# Side-chain swaps in a minibinder against a cyanobacterial anti-sigma factor antagonist

The starting design is a 71-residue minibinder whose three helices lie against a mostly helical face of an anti-sigma factor antagonist from Cyanophyceae. All structures and binding effects described here are predicted by computation, and none is measured.

Target sequence: MDVFIRLSHKGSPVTVVKLHSERLNAAIAREVRKELSQILTEKPGHFLLDLSQVSLIDSMGLSVLVWAHRHCRTLGYQLKFCSLQEQVKLLFSITGLDAIYEIYPSVEKALESFP

Starting design: SGIFVSKEVRRRQKRYLEFLKRERKTGDPAIVKSNLIGLAFILEDLAAEASNAPDELREMAAEALRLADQI

This is the structural model for those sequences.
Amino acid sequence: MDVFIRLSHKGSPVTVVKLHSERLNAAIAREVRKELSQILTEKPGHFLLDLSQVSLIDSMGLSVLVWAHRHCRTLGYQLKFCSLQEQVKLLFSITGLDAIYEIYPSVEKALESFP
Amino acid sequence: SGIFVSKEVRRRQKRYLEFLKRERKTGDPAIVKSNLIGLAFILEDLAAEASNAPDELREMAAEALRLADQI
């Protein structure tokens, strides 16, 4: 994964995490969670997951995203998503997660939403 | 029956089931069943977590389990 530290226009640090896996599934979920745990602990500020390269998420992959969002909340930080491909948008829609999570069409649009 | 499940929720869960079947075309039915059960746990956990969780999450979880029982 690639990690980029940005600032919101209100000056809060936002760590942007770009996932490189085309498939976020049971085969890689444990490794992705381990890497995310390190990033969420070590990097500054609020977090944005860039899913632009992800074409498939199964229930194990989804559990990693739910865990990451909850973990950020317990730390007092927001976690948001951006750049969902059509199949991933469909998954979020049919599971109702698009009513719970903030999802933006691009990194730049998401950065406008952070405090 | 315990939880009412609307036609729209049934339609959404059927779409997800068809999506799983396509991605697991050579896959074990047990893997498809495991994914539906996993989804139900996620949705129930989210429904219990916060007062602002959408009411339909429990409906979606219930339908996922119902579909899993058919496998």
């Amino acid at each position: 994964m690639d990690v980029f530290i940005r600032l919101s226009h209100k000056g809060s640090p936002v760590t942007v995490v770009k996932l490189h896996s085309e498939r976020l599934n049971a085969a890689i979920a444990r490794e992705v969670r381990k890497e995310l745990s390190q990033i969420l602990t070590e990097k500054p500020g609020h977090f944005l997951l860039d899913l632009s390269q992800v074409s498939l998420i199964d229930s194990m992959g989804l559990s990693v995203l739910v865990w990451a969002h909850r973990h950020c909340r317990t730390l007092g930080y927001q976690l948001k998503f951006c750049s969902l491909q059509e199949q991933v948008k469909l998954l979020f829609s049919i599971t109702g997660l698009d009513a719970i999570y903030e999802i933006y069409p691009s990194v730049e649009k998401a950065l406008e939403s952070f405090p | 029956s315990g939880i009412f499940v609307s036609k729209e929720v049934r339609r959404r869960q059927k779409r997800y089931l068809e999506f799983l079947k396509r991605e697991r075309k050579t896959g074990d039915p047990a893997i498809v069943k495991s994914n539906l059960i996993g989804l139900a746990f996620i949705l129930e956990d989210l429904a219990a977590e916060a007062s602002n969780a959408p009411d339909e999450l429990r409906e979606m979880a219930a339908e996922a389990l119902r579909l899993a029982d058919q496998i």

Binder helix 1 rests on target Leu56, Gln87, Leu91 and Ile94. Helix 2 follows the target from Ser59 to Arg73, and helix 3 meets target Thr95, Gly96 and Ile100. Each variant carries one or two swaps in the template, meaning the best design so far. Residues belong to the binder unless identified as the target's.

## Helix 2 along the target's Met60–Arg70 stretch

Asp45→Gly removes a side chain that forms a salt bridge with target Arg70. The swap is computed to be strongly favorable, and this variant becomes the template. Gly45 only grazes target Val66 and Arg70, but the binder shifts: Ser1, Val5 and Val9 now reach target Arg73, Ile100 and Gly96, respectively, while some helix 1 packing on target Leu56, Leu91 and Ile94 is lost. Removing the side chain may permit a seating worth more than the salt bridge.

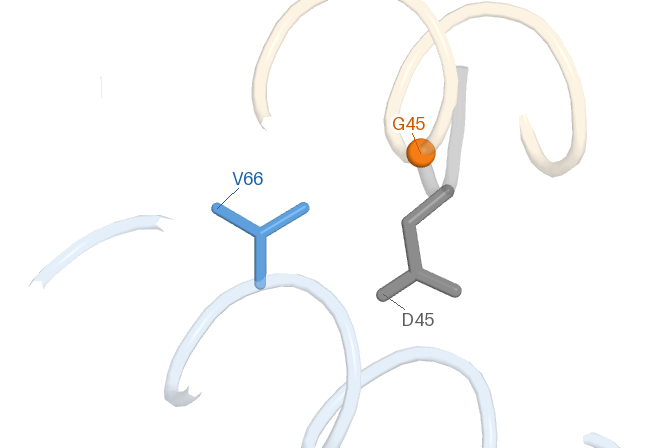
Asp45→Gly near target Val66, with the old binder laid onto the new pose, the old side chain gray, the new residue orange and the target blue. These views use one predicted model apiece and draw its polar contacts as dashes; the description keeps to bonds found in a majority of the models.

Gly45→Asp restores the aspartate beside target Val66 and Arg70, while Glu59→Arg changes a helix 3 residue with no steady target contact. The pair is computed to be strongly unfavorable. Asp45 packs against both target residues without its former salt bridge, Arg59 finds no lasting partner, and the Ser1 and Val5 contacts disappear. This fits a preference for glycine at position 45, although Arg59 may contribute.

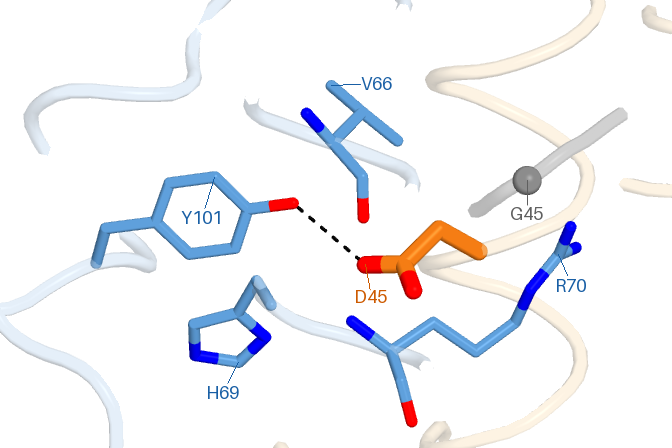
Gly45→Asp with target Val66, His69, Arg70 and Tyr101.

Phe41→Tyr adds a hydroxyl to a ring resting on target Met60. The computed effect is about neutral, so the template keeps phenylalanine. Tyr41 retains that contact and also reaches target Ser63, suggesting that the hydroxyl fits but adds little.

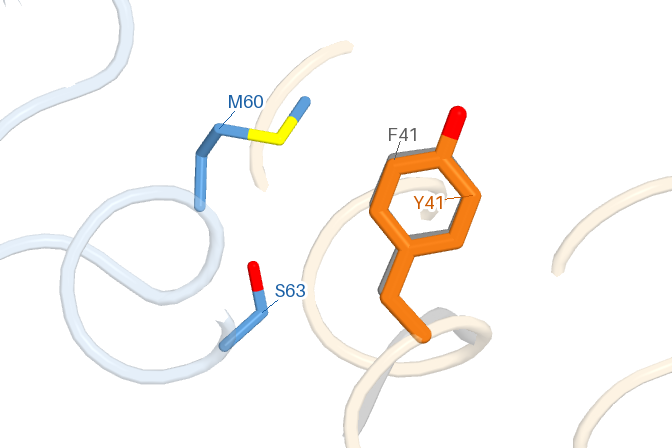
Phe41→Tyr beside target Met60 and Ser63.

## The target's Ser93–Ile100 patch and its surroundings

Tyr16→Thr is combined with Leu46→Phe. Tyr16 hydrogen-bonds to target Ser59 and covers target Ile94 and Thr95, while Leu46 sits among target Val66, Leu97 and Ile100. This variant is computed to be highly unfavorable. Phe46 keeps the same neighbors, but Thr16 merely brushes target Ile94, and Asn35 and Ile42 each lose a contact with target Ser59. Threonine is probably too short to span the site, though the swaps are not separated.

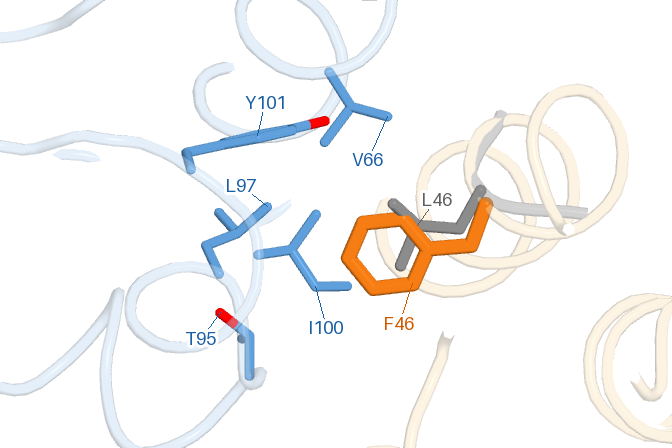
Leu46→Phe among target Val66, Leu97 and Ile100.

Gln13→Phe replaces an amide that lies against target Thr95 and hydrogen-bonds to its backbone. The result is computed to be strongly unfavorable. No reliable binding pose emerges, perhaps because a rigid aromatic ring fits this spot poorly.

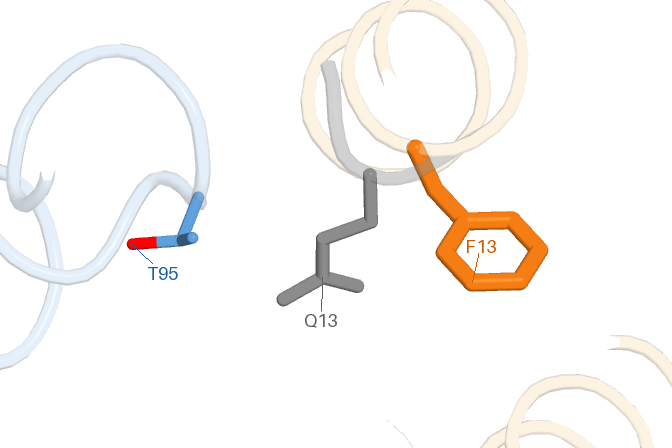
Gln13→Phe near target Thr95, with the variant laid onto the template's pose.

Arg12→Asp comes with Ala48→Gln. Arg12 bonds to the backbone of target Ser93 and forms a salt bridge with target Asp98, and Ala48 touches target Arg70. Together the swaps are computed to be very unfavorable, and the binder cannot be placed with confidence. Repulsion between Asp12 and target Asp98 is plausible, as is crowding by Gln48.

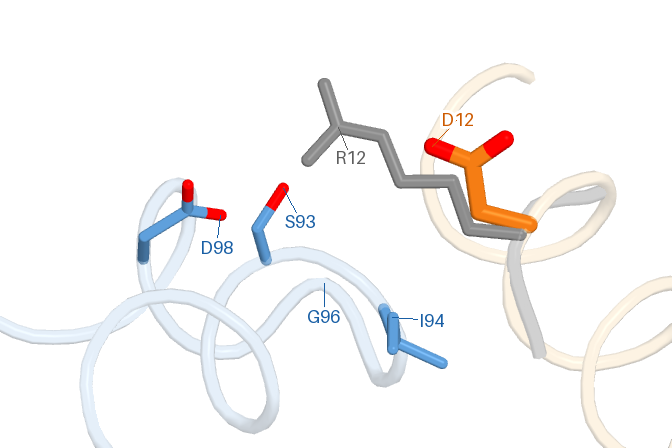
Arg12→Asp near target Ser93 and Asp98, overlaid on the template's pose.

Gln13→His and Tyr16→Leu alter two residues that meet target Thr95, the tyrosine also bridging target Ser59 and Ile94. The combination is computed to be strongly unfavorable. His13 preserves the glutamine's contacts, whereas Leu16 only skims target Thr95. Arg12 trades its salt bridge for packing, and Asn35 loses part of its hold on target Ser59. The contacts point toward the missing tyrosine without excluding a cost from histidine.

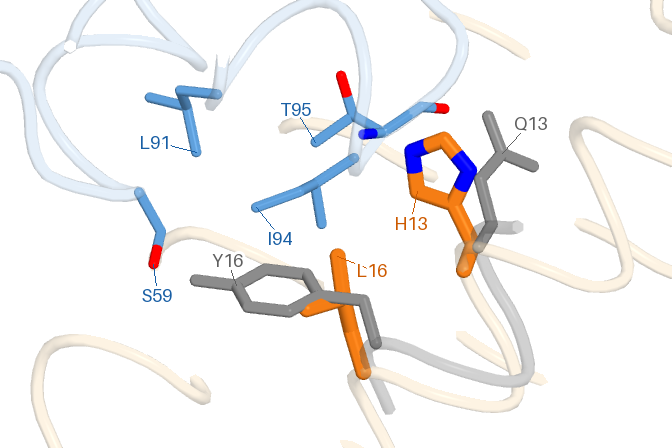
Tyr16→Leu and Gln13→His with target Ser59, Leu91, Ile94 and Thr95.

Arg12→Lys changes the partner of target Ser93 and Asp98, and Leu46→Pro changes that of target Val66, Leu97 and Ile100. The computed outcome is highly unfavorable, with no dependable pose. Lysine conserves the charge, so distortion of helix 2 by proline is the likelier cause.

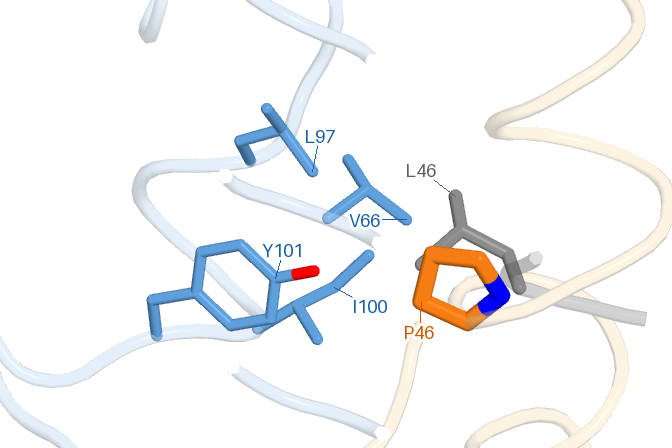
Leu46→Pro with target Val66, Leu97, Ile100 and Tyr101.

## Around target Ser59 and Val66

Gly38→Ile puts a branched side chain where helix 2 lightly touches target Ser59, Met60 and Ser63. It is computed to be strongly unfavorable and yields no convincing complex. The helices probably approach too closely here to admit isoleucine.

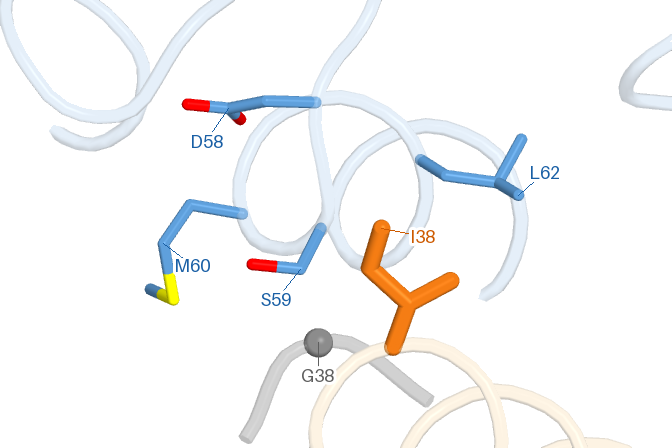
Gly38→Ile beside target Asp58, Ser59, Met60 and Leu62.

Tyr16→Arg replaces the ring linking target Ser59, Ile94 and Thr95. This swap is computed to be unfavorable. Arg16 reproduces the hydrogen bond and packing, but the Arg12 salt bridge and the Ser1 and Val5 contacts are lost, despite new packing by Arg12 and Glu49. A long polar side chain seems to substitute only partly for tyrosine.

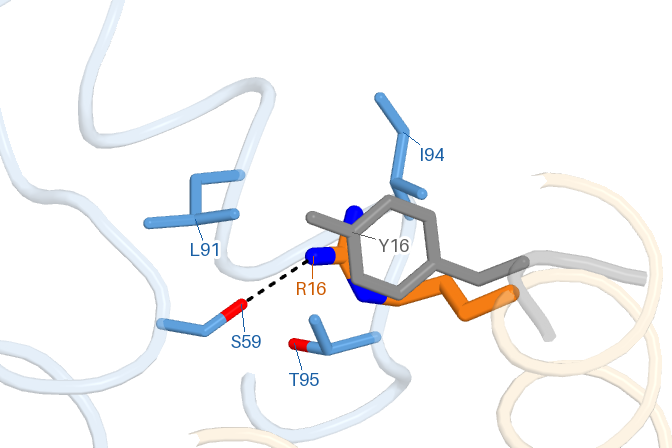
Tyr16→Arg with target Ser59, Leu91, Ile94 and Thr95.

Leu46→Phe enlarges the residue facing target Val66, Leu97 and Ile100, and Ala48→Arg enlarges the one against target Arg70. The pair is computed to be very unfavorable, leaving the binder's placement uncertain. Arg48 may repel the target arginine, and Phe46 may crowd its site, but neither is tested alone.

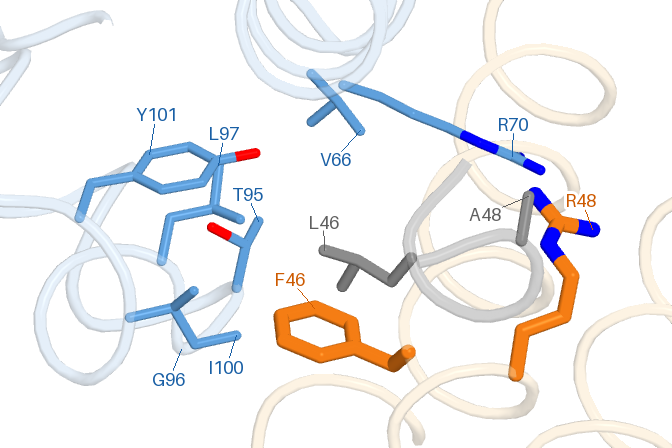
Leu46→Phe and Ala48→Arg with target Val66, Arg70, Leu97 and Ile100.

Phe4→Leu changes a loop residue that grazes target Ile100, while Asn35→Thr removes an amide bonded to both the backbone and side chain of target Ser59. The variant is computed to be unfavorable. Leu4 remains peripheral, Thr35 bonds to target Ser59 only through its own backbone, and Tyr16 loses its bond to that serine. Disruption of this small polar network is the probable cost.

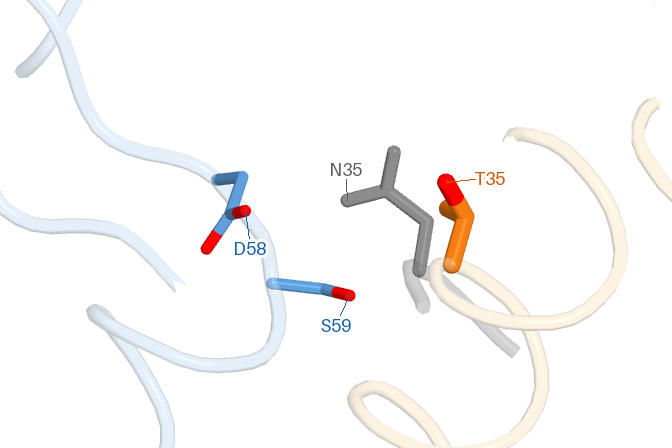
Asn35→Thr beside target Asp58 and Ser59.

Ile42→Lys introduces charge at a position nestled against target Ser59, Leu62, Ser63 and Val66. The change is computed to be strongly unfavorable, and no trustworthy pose results. Burying a charge on this largely nonpolar surface is likely expensive.

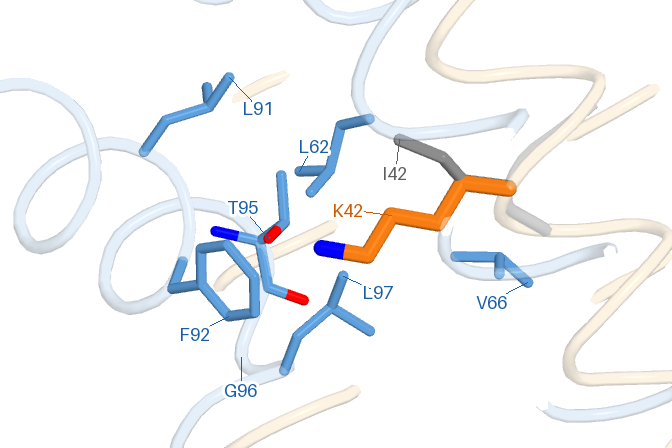
Ile42→Lys near target Leu62, Val66, Phe92 and Leu97, overlaid on the template's pose.

## Helices 1 and 2 near target Thr95, Met60 and Arg70

Arg12→Glu reverses the charge of the residue bonded to target Ser93 and Asp98. It accompanies Ser34→Met, at a position in faint contact with target Ala26, Asp58 and Met60. Their joint effect is computed to be unfavorable. Met34 packs against target Ala26 and Met60, but Glu12 scarcely reaches target Ser93 and Ile94, and Gln13 loses packing on target Thr95. The added nonpolar contact apparently does not offset these losses.

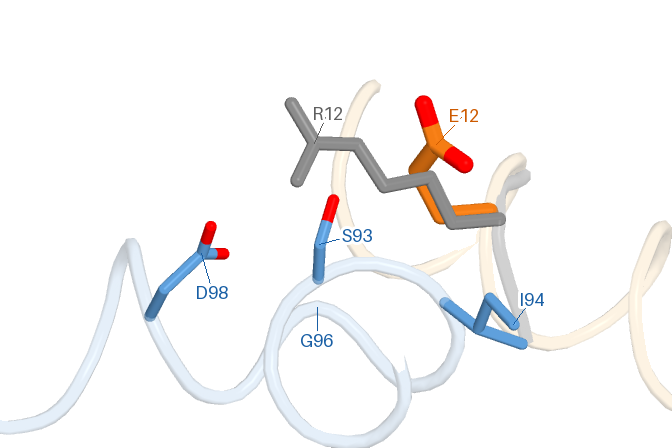
Arg12→Glu with target Ser93, Ile94, Gly96 and Asp98.

Leu46→Asp places an acid where leucine meets target Val66, Leu97 and Ile100. It is computed to be highly unfavorable, with no well-defined complex. These hydrophobic neighbors presumably cannot compensate for stripping water from a carboxylate.

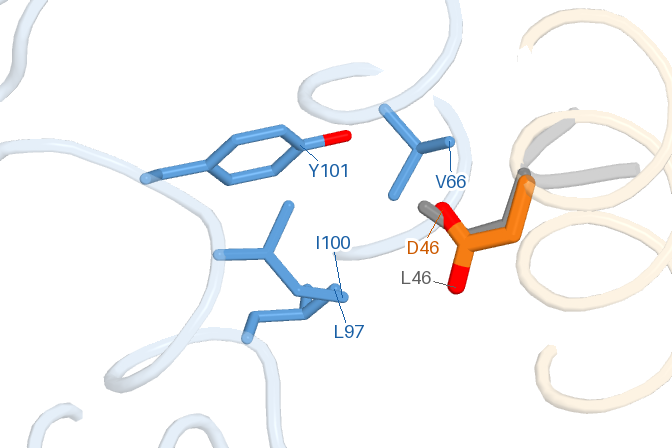
Leu46→Asp among target Val66, Leu97 and Ile100, overlaid on the template's pose.

Gln13→Tyr exchanges the amide bonded to the backbone of target Thr95 for a phenol. The computed effect is strongly unfavorable. Tyr13 keeps both the bond and the packing, and only the contact between Val5 and target Ile100 is lost. The contacts do not explain so large a penalty.

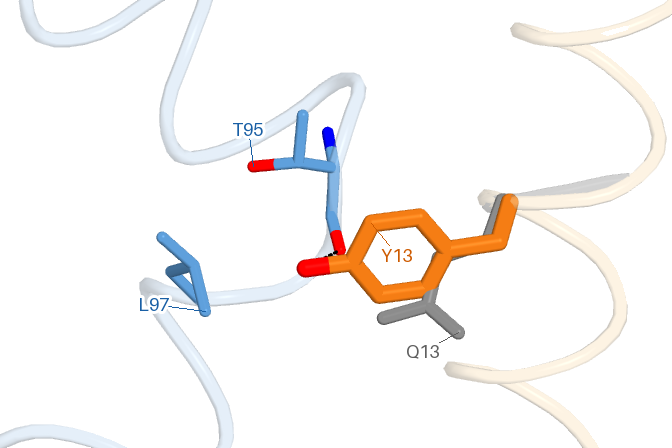
Gln13→Tyr beside target Thr95 and Leu97.

Phe41→Ile removes the ring on target Met60, and Glu49→Arg replaces an acid that lies against target Arg70 and pairs with target Arg73. This variant is computed to be very unfavorable and has no reliable pose. Repulsion from the target arginines and loss of aromatic packing could both contribute.

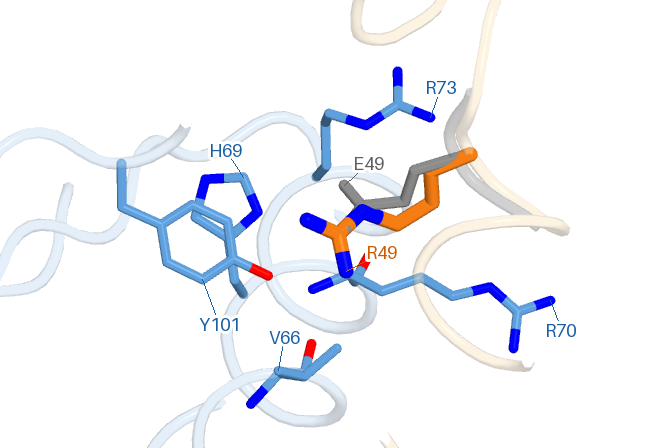
Glu49→Arg near target His69, Arg70 and Arg73, overlaid on the template's pose.

Gln13→Leu removes the amide bonded to target Thr95, while Leu65→His changes a helix 3 residue with no consistent target contact. The pair is computed to be favorable, and both swaps enter the template. Leu13 packs against target Thr95 without a hydrogen bond, and His65 stays off the interface. Arg12 gains packing on target Gly96, as does Tyr16 on target Leu91. Leucine may help helix 1 settle in a way the aromatic replacements do not, although a contribution from His65 cannot be excluded.

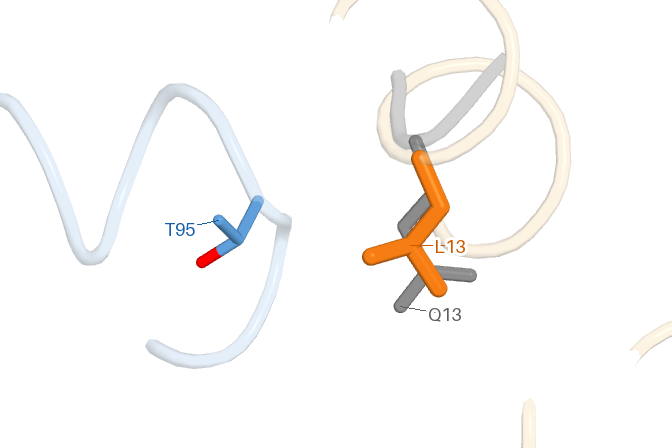
Gln13→Leu beside target Thr95.

Ile37→Tyr alters a contact with target Met60, and Gly38→Thr adds bulk where the binder skims target Ser59, Met60 and Ser63. Against the updated template, these swaps are computed to be strongly unfavorable, and no credible pose is found. Crowding at position 38 would agree with the isoleucine variant, but Tyr37 may also interfere.

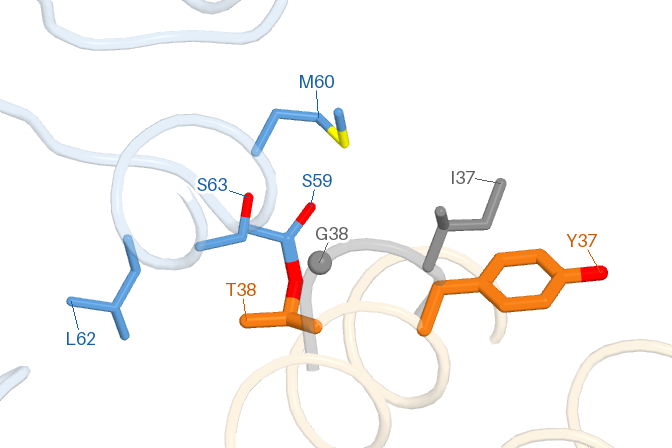
Gly38→Thr and Ile37→Tyr with target Ser59, Met60, Leu62 and Ser63.

## The whole interface

The best design carries Asp45→Gly, Gln13→Leu and Leu65→His. Together they are computed to be strongly favorable relative to the start, and the interface is predicted with confidence.

Final design: SGIFVSKEVRRRLKRYLEFLKRERKTGDPAIVKSNLIGLAFILEGLAAEASNAPDELREMAAEAHRLADQI

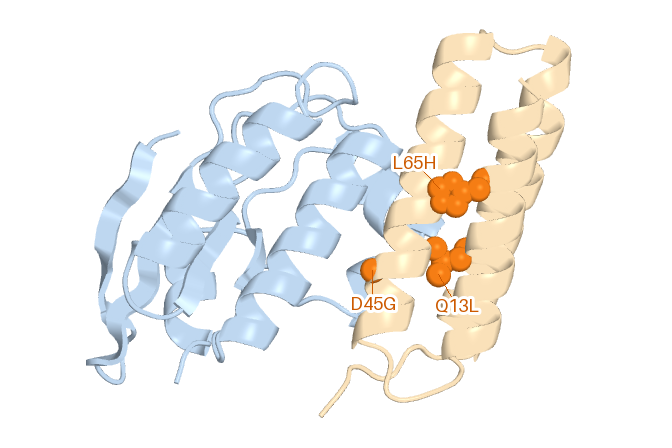
The final complex, with the target pale blue, the binder pale orange and side chains that differ from the start shown as orange spheres.

The predictions favor a helix 2 that lies close to the target, with aliphatic Ile42 and Leu46 covering the patch formed by target Leu62, Val66, Leu97 and Ile100. Glycine is preferred at position 45, even at the price of a salt bridge, and also at position 38. Ile37 and an aromatic residue at 41, either phenylalanine or tyrosine, cover target Met60.

Around this core, the favored designs hold target Ser59 with Asn35 and Tyr16, and match charges by pairing Arg12 with target Asp98 and Glu49 with target Arg73. Position 13 appears to suit leucine or glutamine against target Thr95, and its hydrogen bond is dispensable.

The predictions argue against charge at 42 or 46, bulk at 38, aromatic rings at 13 and replacement of Tyr16. On the weaker evidence of paired swaps, they also disfavor charge reversal at 12 or 49, threonine at 35, phenylalanine or proline at 46, and long side chains at 48.